The target is the 10 kDa chaperonin from Actinomycetes. Its binding site combines largely hydrophobic strands with loops carrying polar and charged side chains.

Target sequence: MARSEITAQPTSARDGLELSFESANADGNSVANTGQQVTVVRSSASSDRLVTQVTGGVVRGLALNDPDVTVPAGSTVVLGPWPTIYNQDDGTVHLDYDDETSLEVAVIEVG

Starting antibody Fv: VH: EVQLQQSGTVLARPGASVKMSCEASGYTSKLLIIHWVKQRPGQGLEWIGAILDVLGVASYIQKFKGKAKLTAVTSTTSVYMELSSLTNEDSAVYYCTLEDHQGVLQYWGQGTLVTVSA VL: EIVLTQSPVTLSVTPGDSVSLSCRASRDVNFDLHWFQQTSHESPRLLIKYTFELDSGIPSRFSGSGSGTDFTLSINSVETEDFGMYFCQQFYSQPYTFGGGTKLEIK

Folding the sequences together gives this model.
Amino acid sequence: MARSEITAQPTSARDGLELSFESANADGNSVANTGQQVTVVRSSASSDRLVTQVTGGVVRGLALNDPDVTVPAGSTVVLGPWPTIYNQDDGTVHLDYDDETSLEVAVIEVG
Amino acid sequence: EVQLQQSGTVLARPGASVKMSCEASGYTSKLLIIHWVKQRPGQGLEWIGAILDVLGVASYIQKFKGKAKLTAVTSTTSVYMELSSLTNEDSAVYYCTLEDHQGVLQYWGQGTLVTVSA
Amino acid sequence: EIVLTQSPVTLSVTPGDSVSLSCRASRDVNFDLHWFQQTSHESPRLLIKYTFELDSGIPSRFSGSGSGTDFTLSINSVETEDFGMYFCQQFYSQPYTFGGGTKLEIK
Repeated sequence: MARSEITAQPTSARDGLELSFESANADGNSVANTGQQVTVVRSSASSDRLVTQVTGGVVRGLALNDPDVTVPAGSTVVLGPWPTIYNQDDGTVHLDYDDETSLEVAVIEVG
Repeated sequence: EVQLQQSGTVLARPGASVKMSCEASGYTSKLLIIHWVKQRPGQGLEWIGAILDVLGVASYIQKFKGKAKLTAVTSTTSVYMELSSLTNEDSAVYYCTLEDHQGVLQYWGQGTLVTVSA
Repeated sequence: EIVLTQSPVTLSVTPGDSVSLSCRASRDVNFDLHWFQQTSHESPRLLIKYTFELDSGIPSRFSGSGSGTDFTLSINSVETEDFGMYFCQQFYSQPYTFGGGTKLEIK
């Protein structure tokens, strides 16, 4: 398993915070999720990218589908907070990319 | 008690720009996720986009890119939406709404009426 | 973009009637479907989150059911304050979208 964890950046006082972005990982990323994390995906690509939330669970007897979001060329999208029902067994949300190139990801603690 | 206070009614001419505000109070989170929603008279609700208030990071539905610009002031809980190149299609009530910890649009402002007429 | 189709467009009832409002999604949205009420000249008000969960302070005559693509808001014994518009909203995938609404009106 070569999935890479992105650690949520704390928000402190309202003095402003510069986001630290890292490149999306070819084998996906994971984000610890307590409902307090927001993920920003920034694209410098010339074509659309697809980000998929790979769910780990069954809710009310039903396997959940994997939600996805299109990141338009050159755009930024904001994901989450996610309900914890989407967590993998280890308490993380998994993100997969159809094409990780030219994607940068940052995770922020909102609470 | 959480409250979202929006700026007042705007009357504007086609081609102009308008900037409206949304100020949150009573919410204890250090970072607010504020969404904007359009409602034309007698019609449904249309999501415009969202902004992280402290960080100024915004995301938009495609049809509003270039039409709407979301900004935030880091020293307050105020966010703003600017609509540019106004047309009659922009005549609507615009709501700001605050996403809660469950990702749900829990708290709504009272709306800002924008009327565009020649 | 996920299209939410609400039916009926208008539902005329007498106070005391029980009703069901439908929301159908163009794609599976798991349980990420919320319901809002909007009475005349007011902001939308959250009723039900994640298909089933009544928001705090919402009367128990409201309930939600469904999953995937088919969702229902039920009102048991409609009261006069319930007349207005009802919108479903998906939070499964951006762009987030609302249904066109159902108008609940007095017969």

Every structure and binding outcome here comes from prediction rather than measurement. The prefixes H: and L: mark the antibody's heavy and light chains, each numbered sequentially, and unprefixed residues belong to the target. Each mutant is built from and compared with the template, the best design so far.

## Mutant 1: H:53, L:30, L:96

Owing to H:aspartate 53 to tyrosine, L:asparagine 30 to isoleucine and L:tyrosine 96 to phenylalanine, the predicted complex weakens sharply. In the template, H:Asp53 forms a salt bridge with Arg14, L:Asn30 hydrogen-bonds to the Asn65 backbone, and L:Tyr96 has no consistent contact. The replacements cannot make those polar interactions, but the mutant has no reliable pose and blame cannot be divided.

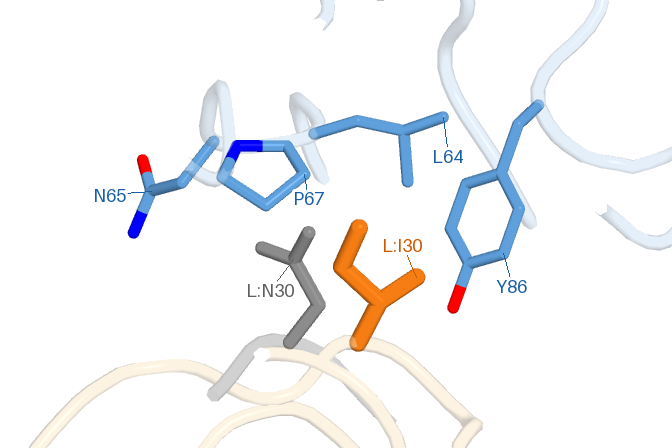
L:Asparagine 30 (gray) to isoleucine (orange), with target residues Leu64, Asn65, Pro67 and Tyr86 in blue. Each close-up shows one of several predicted models, with close polar atoms joined by dashes; only those that persist from model to model count as bonds in the text.

## Mutant 2: H:55

Per the model, binding after H:leucine 55 to threonine moves upward. Leucine lies against Leu19 and Ile108, whereas threonine meets Leu17 and Leu19. Neighbouring H:Val54 gains contact with Thr11 and Gly16, suggesting that the smaller side chain lets CDR-H2 settle closer. This mutant becomes the template.

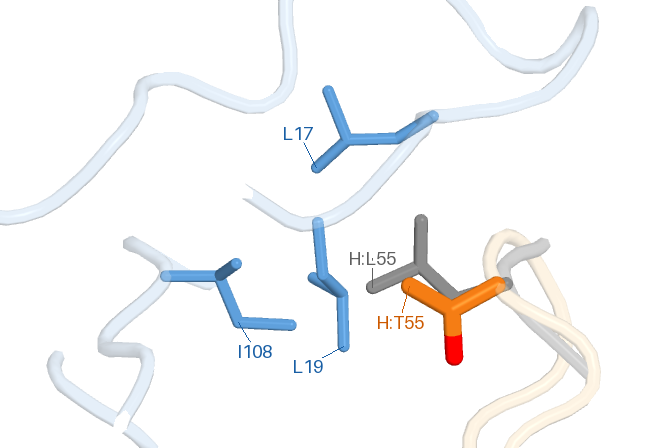
H:Leucine 55 to threonine, beside Leu17, Leu19 and Ile108.

## Mutant 3: H:29

Carrying H:serine 29 to glycine, the modelled complex appears less stable than the template. Serine hydrogen-bonds to the Val110 backbone, while glycine only grazes Arg14. H:Leu31 also loses its backbone bond to Val110, perhaps because glycine loosens CDR-H1.

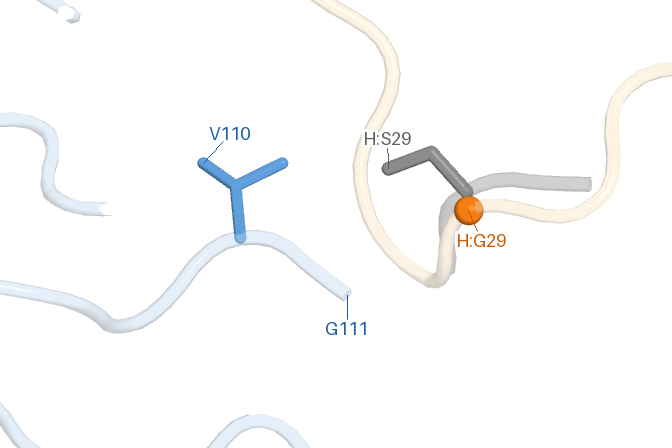
H:Serine 29 to glycine, near Val110 and Gly111.

## Mutant 4: H:59

With H:serine 59 to arginine, the computed complex weakens greatly. This CDR-H2 serine rests against Val77 and bonds to the Thr76 backbone. A long, charged side chain probably cannot fit so near the strand, though no dependable pose confirms this.

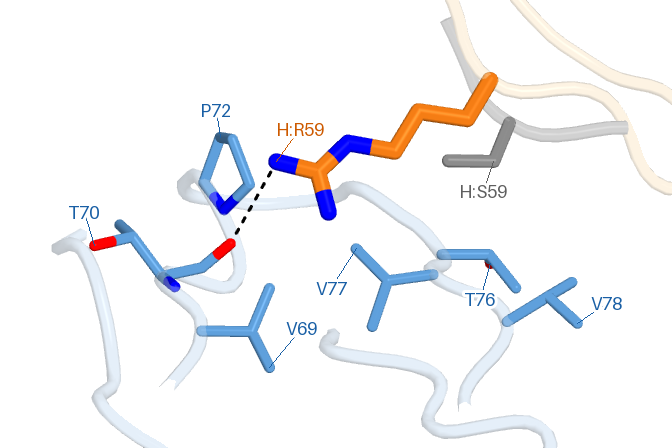
H:Serine 59 to arginine, near Val69, Thr76, Val77 and Val78.

## Mutant 5: H:53

Predicted binding after H:aspartate 53 to leucine falls steeply. Leucine cannot form the salt bridge to Arg14, and the antibody's placement becomes uncertain. Either the lost charge or the added hydrophobic bulk could be responsible.

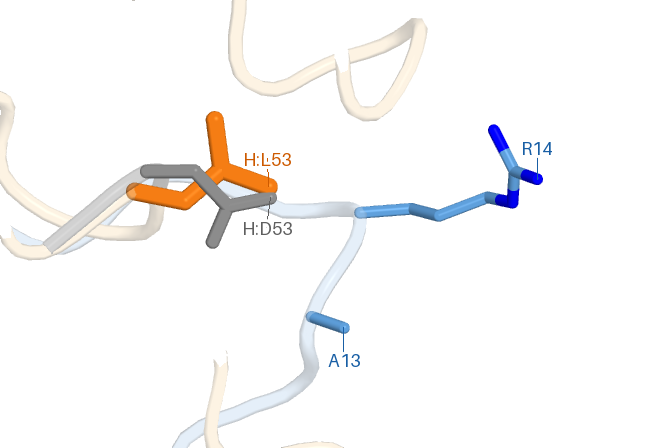
H:Aspartate 53 to leucine, beside Ala13 and Arg14.

## Mutant 6: H:29, H:57, L:28

Carrying H:serine 29 to leucine, H:valine 57 to methionine and L:aspartate 28 to serine, the predicted complex appears less stable. H:Met57 trades Val40 for Phe21, and L:Ser28 touches Asn65 without the former hydrogen bond. H:29, H:Lys30 and H:Leu31 all lose their bonds to the Val110 backbone. The resemblance to the glycine mutant implicates H:29 without isolating it.

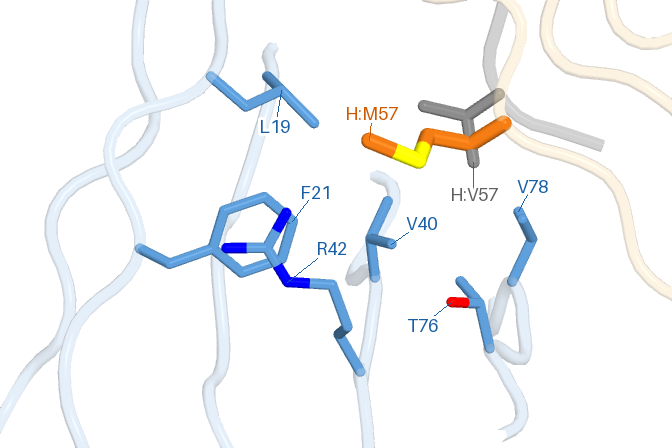
H:Valine 57 to methionine, among Leu19, Phe21 and Val40.

## Mutant 7: H:30, H:55, L:27

Owing to H:lysine 30 to histidine, H:threonine 55 to tryptophan and L:arginine 27 to lysine, the modelled complex weakens. L:Lys27 preserves the salt bridge with Asp68, and H:Trp55 reaches Thr11 and Ile108. However, H:His30 gives up Thr11 and Ser12, and both backbone-to-backbone bonds with Val110 disappear. The tryptophan's wider reach apparently fails to offset a disturbed CDR-H1.

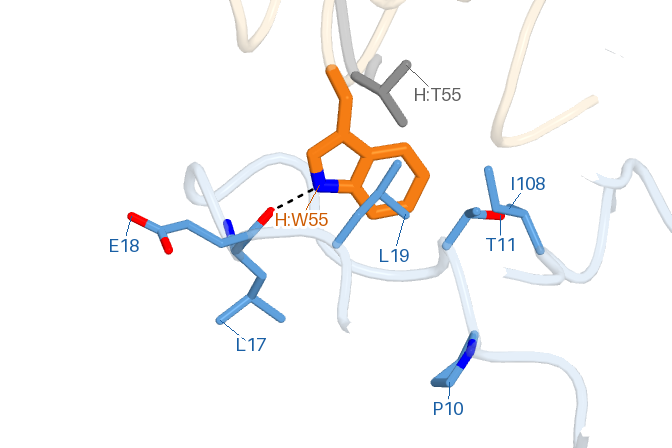
H:Threonine 55 to tryptophan, among Thr11, Leu17, Leu19 and Ile108.

## Mutant 8: H:54

Per the model, binding after H:valine 54 to proline rises above the template's. Valine touches Thr11, Arg14 and Gly16, while proline sits against Arg14 and Leu17. H:Leu31 gains Thr11 and Leu17, although H:Ser29 loses its hydrogen bond and H:Leu52 leaves Val78. The proline ring may hold CDR-H2 in a shape that suits this target loop. The mutation is carried forward.

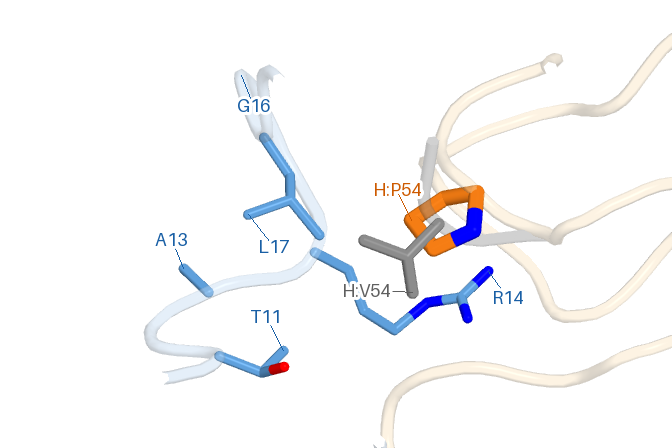
H:Valine 54 to proline, near Thr11, Arg14, Gly16 and Leu17.

## Mutant 9: H:100

Carrying H:aspartate 100 to asparagine, the computed complex appears about as stable as the template. Either CDR-H3 residue merely brushes Pro81, so the charge seems to matter little. The template keeps aspartate.

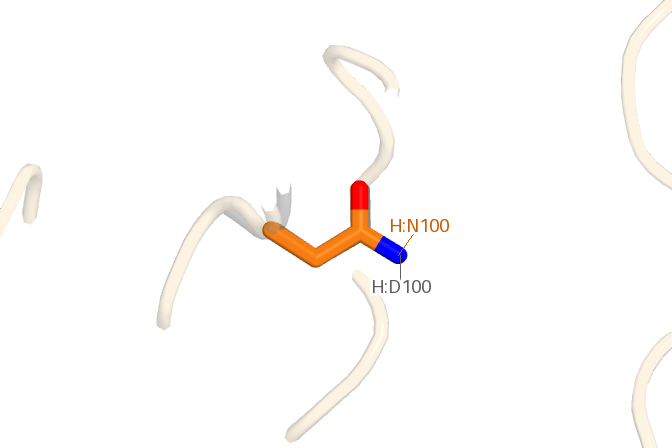
H:Aspartate 100 to asparagine, with no target residue close enough to show.

## Mutant 10: H:99, L:28, L:92

Owing to H:glutamate 99 to methionine, L:aspartate 28 to asparagine and L:tyrosine 92 to phenylalanine, the predicted complex strengthens. L:Asn28 bonds to the Ala63 backbone and, through its own backbone, to Asn65. L:Phe92 gives up a hydrogen bond to the Asp66 backbone but lies along Asn65, Asp66 and Pro67, while L:Ser93 adds a bond to Asp68. H:99 still only skims Gly80 and Pro81.

Less negative charge near the acidic Asp66 and Asp68 may help, but no mutation can be credited alone. All three enter the template.

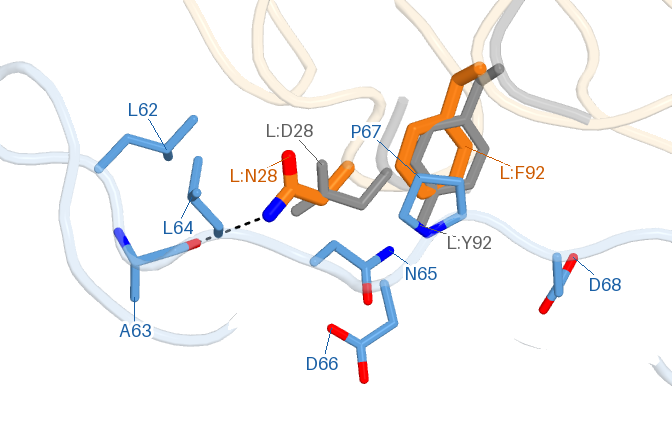
L:Tyrosine 92 to phenylalanine and L:aspartate 28 to asparagine, along Leu62 through Asp68.

## Mutant 11: L:52

Modelled binding after L:phenylalanine 52 to tryptophan moves neither clearly up nor down. Both CDR-L2 rings lean on Arg60, and the larger one finds no new partner. Phenylalanine stays.

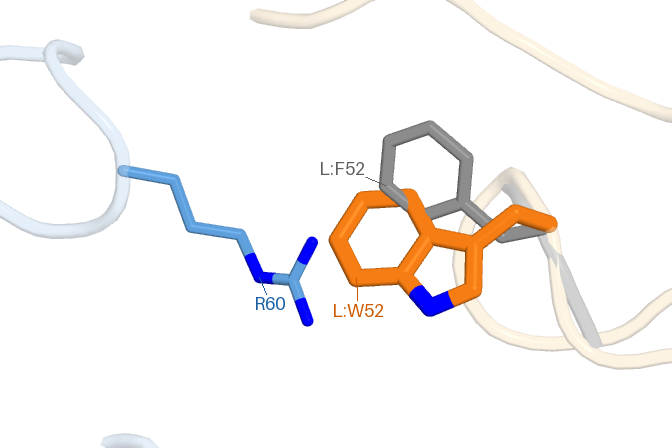
L:Phenylalanine 52 to tryptophan, beside Arg60.

## Mutant 12: L:50, L:52, L:92

Carrying L:tyrosine 50 to aspartate, L:phenylalanine 52 to isoleucine and L:phenylalanine 92 to tryptophan, the predicted complex appears less stable. L:Ile52 and L:Trp92 keep their predecessors' partners, but L:Asp50 leaves Pro83, and L:Asn28 and L:Ser93 each lose a hydrogen bond. Aromatic rings pack well against proline, making the missing tyrosine a plausible but unproven cause.

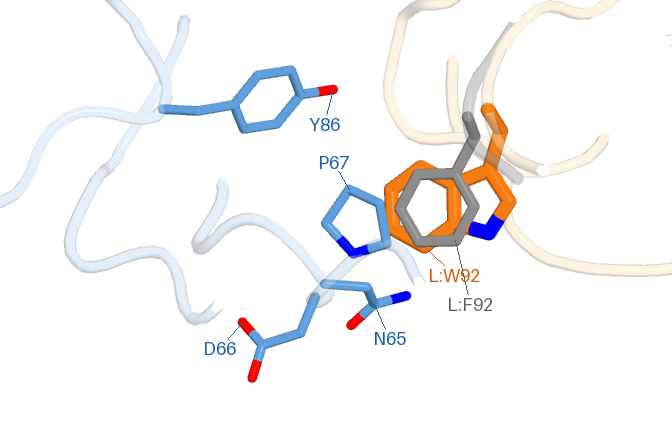
L:Phenylalanine 92 to tryptophan, near Asn65, Asp66, Pro67 and Tyr86.

## Mutant 13: H:53

With H:aspartate 53 to valine, the computed complex weakens. Valine replaces the Arg14 salt bridge with no lasting contact. H:Ser29 also slips from Val110, and H:Lys30 from Thr11 and Ser12, suggesting that a hydrophobic residue here unsettles the adjacent loop.

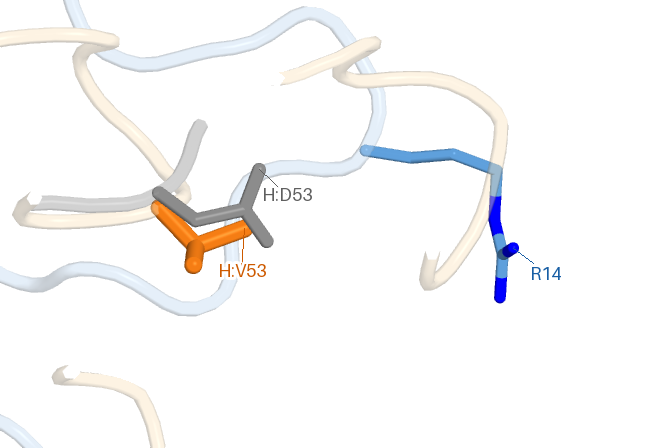
H:Aspartate 53 to valine, beside Arg14.

## Mutant 14: H:54, L:93, L:94

Per the model, binding after H:proline 54 to valine, L:serine 93 to threonine and L:glutamine 94 to tyrosine stays about level. H:Val54 makes a backbone bond with Leu17, L:Thr93 keeps only the bond to Asp68's backbone, and L:Tyr94 exchanges a hydrogen bond to Val78 for contact with Val77. Gains and losses may cancel, and the template stands.

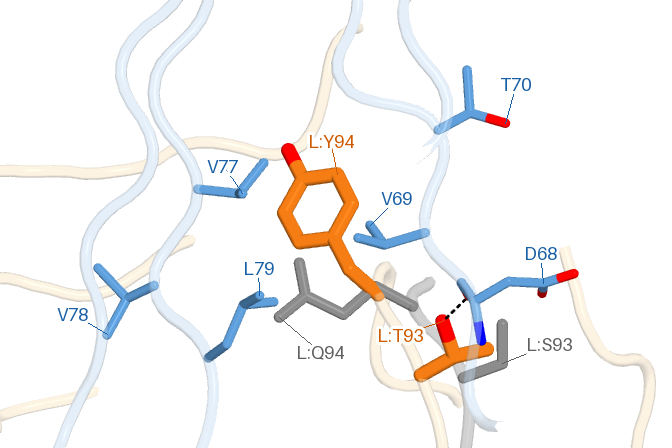
L:Glutamine 94 to tyrosine and L:serine 93 to threonine, near Asp68, Val69, Val77 and Val78.

## Mutant 15: H:52, H:57, L:31

Carrying H:leucine 52 to lysine, H:valine 57 to threonine and L:phenylalanine 31 to tyrosine, the modelled complex appears far less stable. In the template, H:Leu52 covers Val38, H:Val57 covers Val40, and L:Phe31 nestles against Val59, Arg60 and Leu62. Each mutation adds polarity against a largely hydrophobic surface, where burial is probably costly. Without a trustworthy pose, the cause remains uncertain.

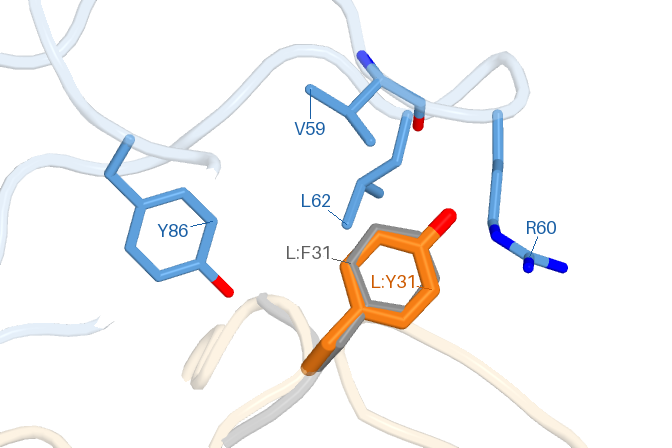
L:Phenylalanine 31 to tyrosine, laid onto the template's pose beside Val59, Arg60, Leu62 and Tyr86.

## Mutant 16: H:53

With H:aspartate 53 to asparagine, the predicted complex holds about as well as before. The Arg14 salt bridge vanishes and asparagine finds no steady partner, while H:Leu31 gains Val38 and H:Leu52 regains Val78. The bridge therefore looks dispensable, and the losses with leucine and valine more likely reflect a preference for a small polar side chain. The template keeps aspartate.

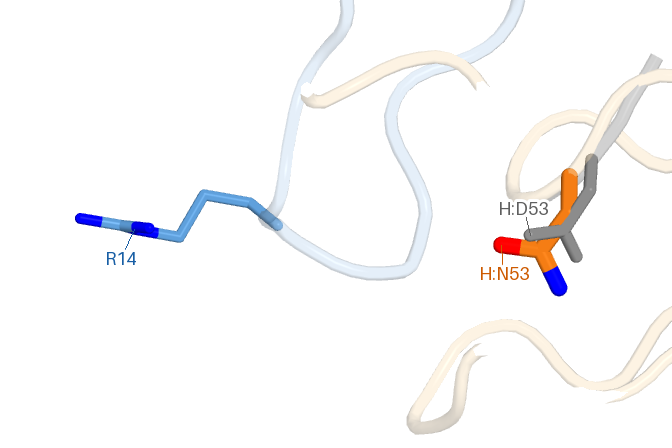
H:Aspartate 53 to asparagine, beside Arg14.

## What the predictions favor

The best design is mutant 10, predicted to bind far better than the start. It combines H:Pro54, H:Thr55, H:Met99, L:Asn28 and L:Phe92.

Final sequence: VH: EVQLQQSGTVLARPGASVKMSCEASGYTSKLLIIHWVKQRPGQGLEWIGAILDPTGVASYIQKFKGKAKLTAVTSTTSVYMELSSLTNEDSAVYYCTLMDHQGVLQYWGQGTLVTVSA VL: EIVLTQSPVTLSVTPGDSVSLSCRASRNVNFDLHWFQQTSHESPRLLIKYTFELDSGIPSRFSGSGSGTDFTLSINSVETEDFGMYFCQQFFSQPYTFGGGTKLEIK

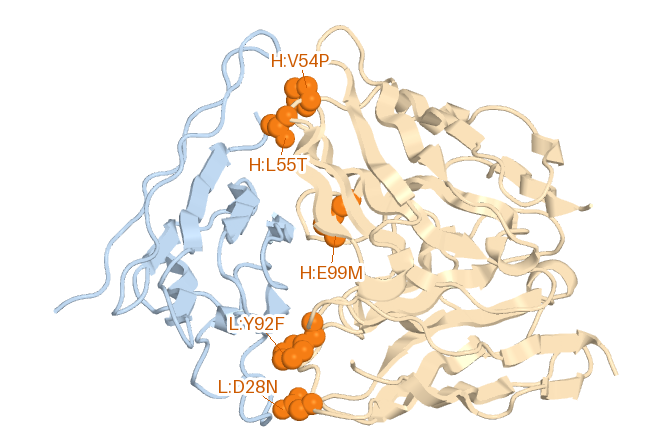
The final complex, with the target pale blue, the binder pale orange and side chains changed from the start as orange spheres.

On the heavy chain, the predictions favor keeping H:Ser29 and the backbone bonds from H:Lys30 and H:Leu31 to Val110. Facing Arg14 through Leu19, they prefer compact residues: aspartate or asparagine at H:53, proline at H:54 and threonine at H:55. The strands appear to suit hydrophobic H:Leu52 and H:Val57, with a small H:Ser59 beside Val77.

On the light chain, where the evidence comes mostly from combined mutations, the favored arrangement sets aromatic rings at L:31, L:50, L:52 and L:92 against Leu62, Pro83, Arg60 and Pro67, respectively. Asparagines at L:28 and L:30 bond to the loop around Asn65, and a basic L:27 pairs with Asp68.

The predictions argue against glycine at H:29, hydrophobic residues at H:53 and arginine at H:59, and more tentatively against added polarity over Val38, Val40 and Leu62.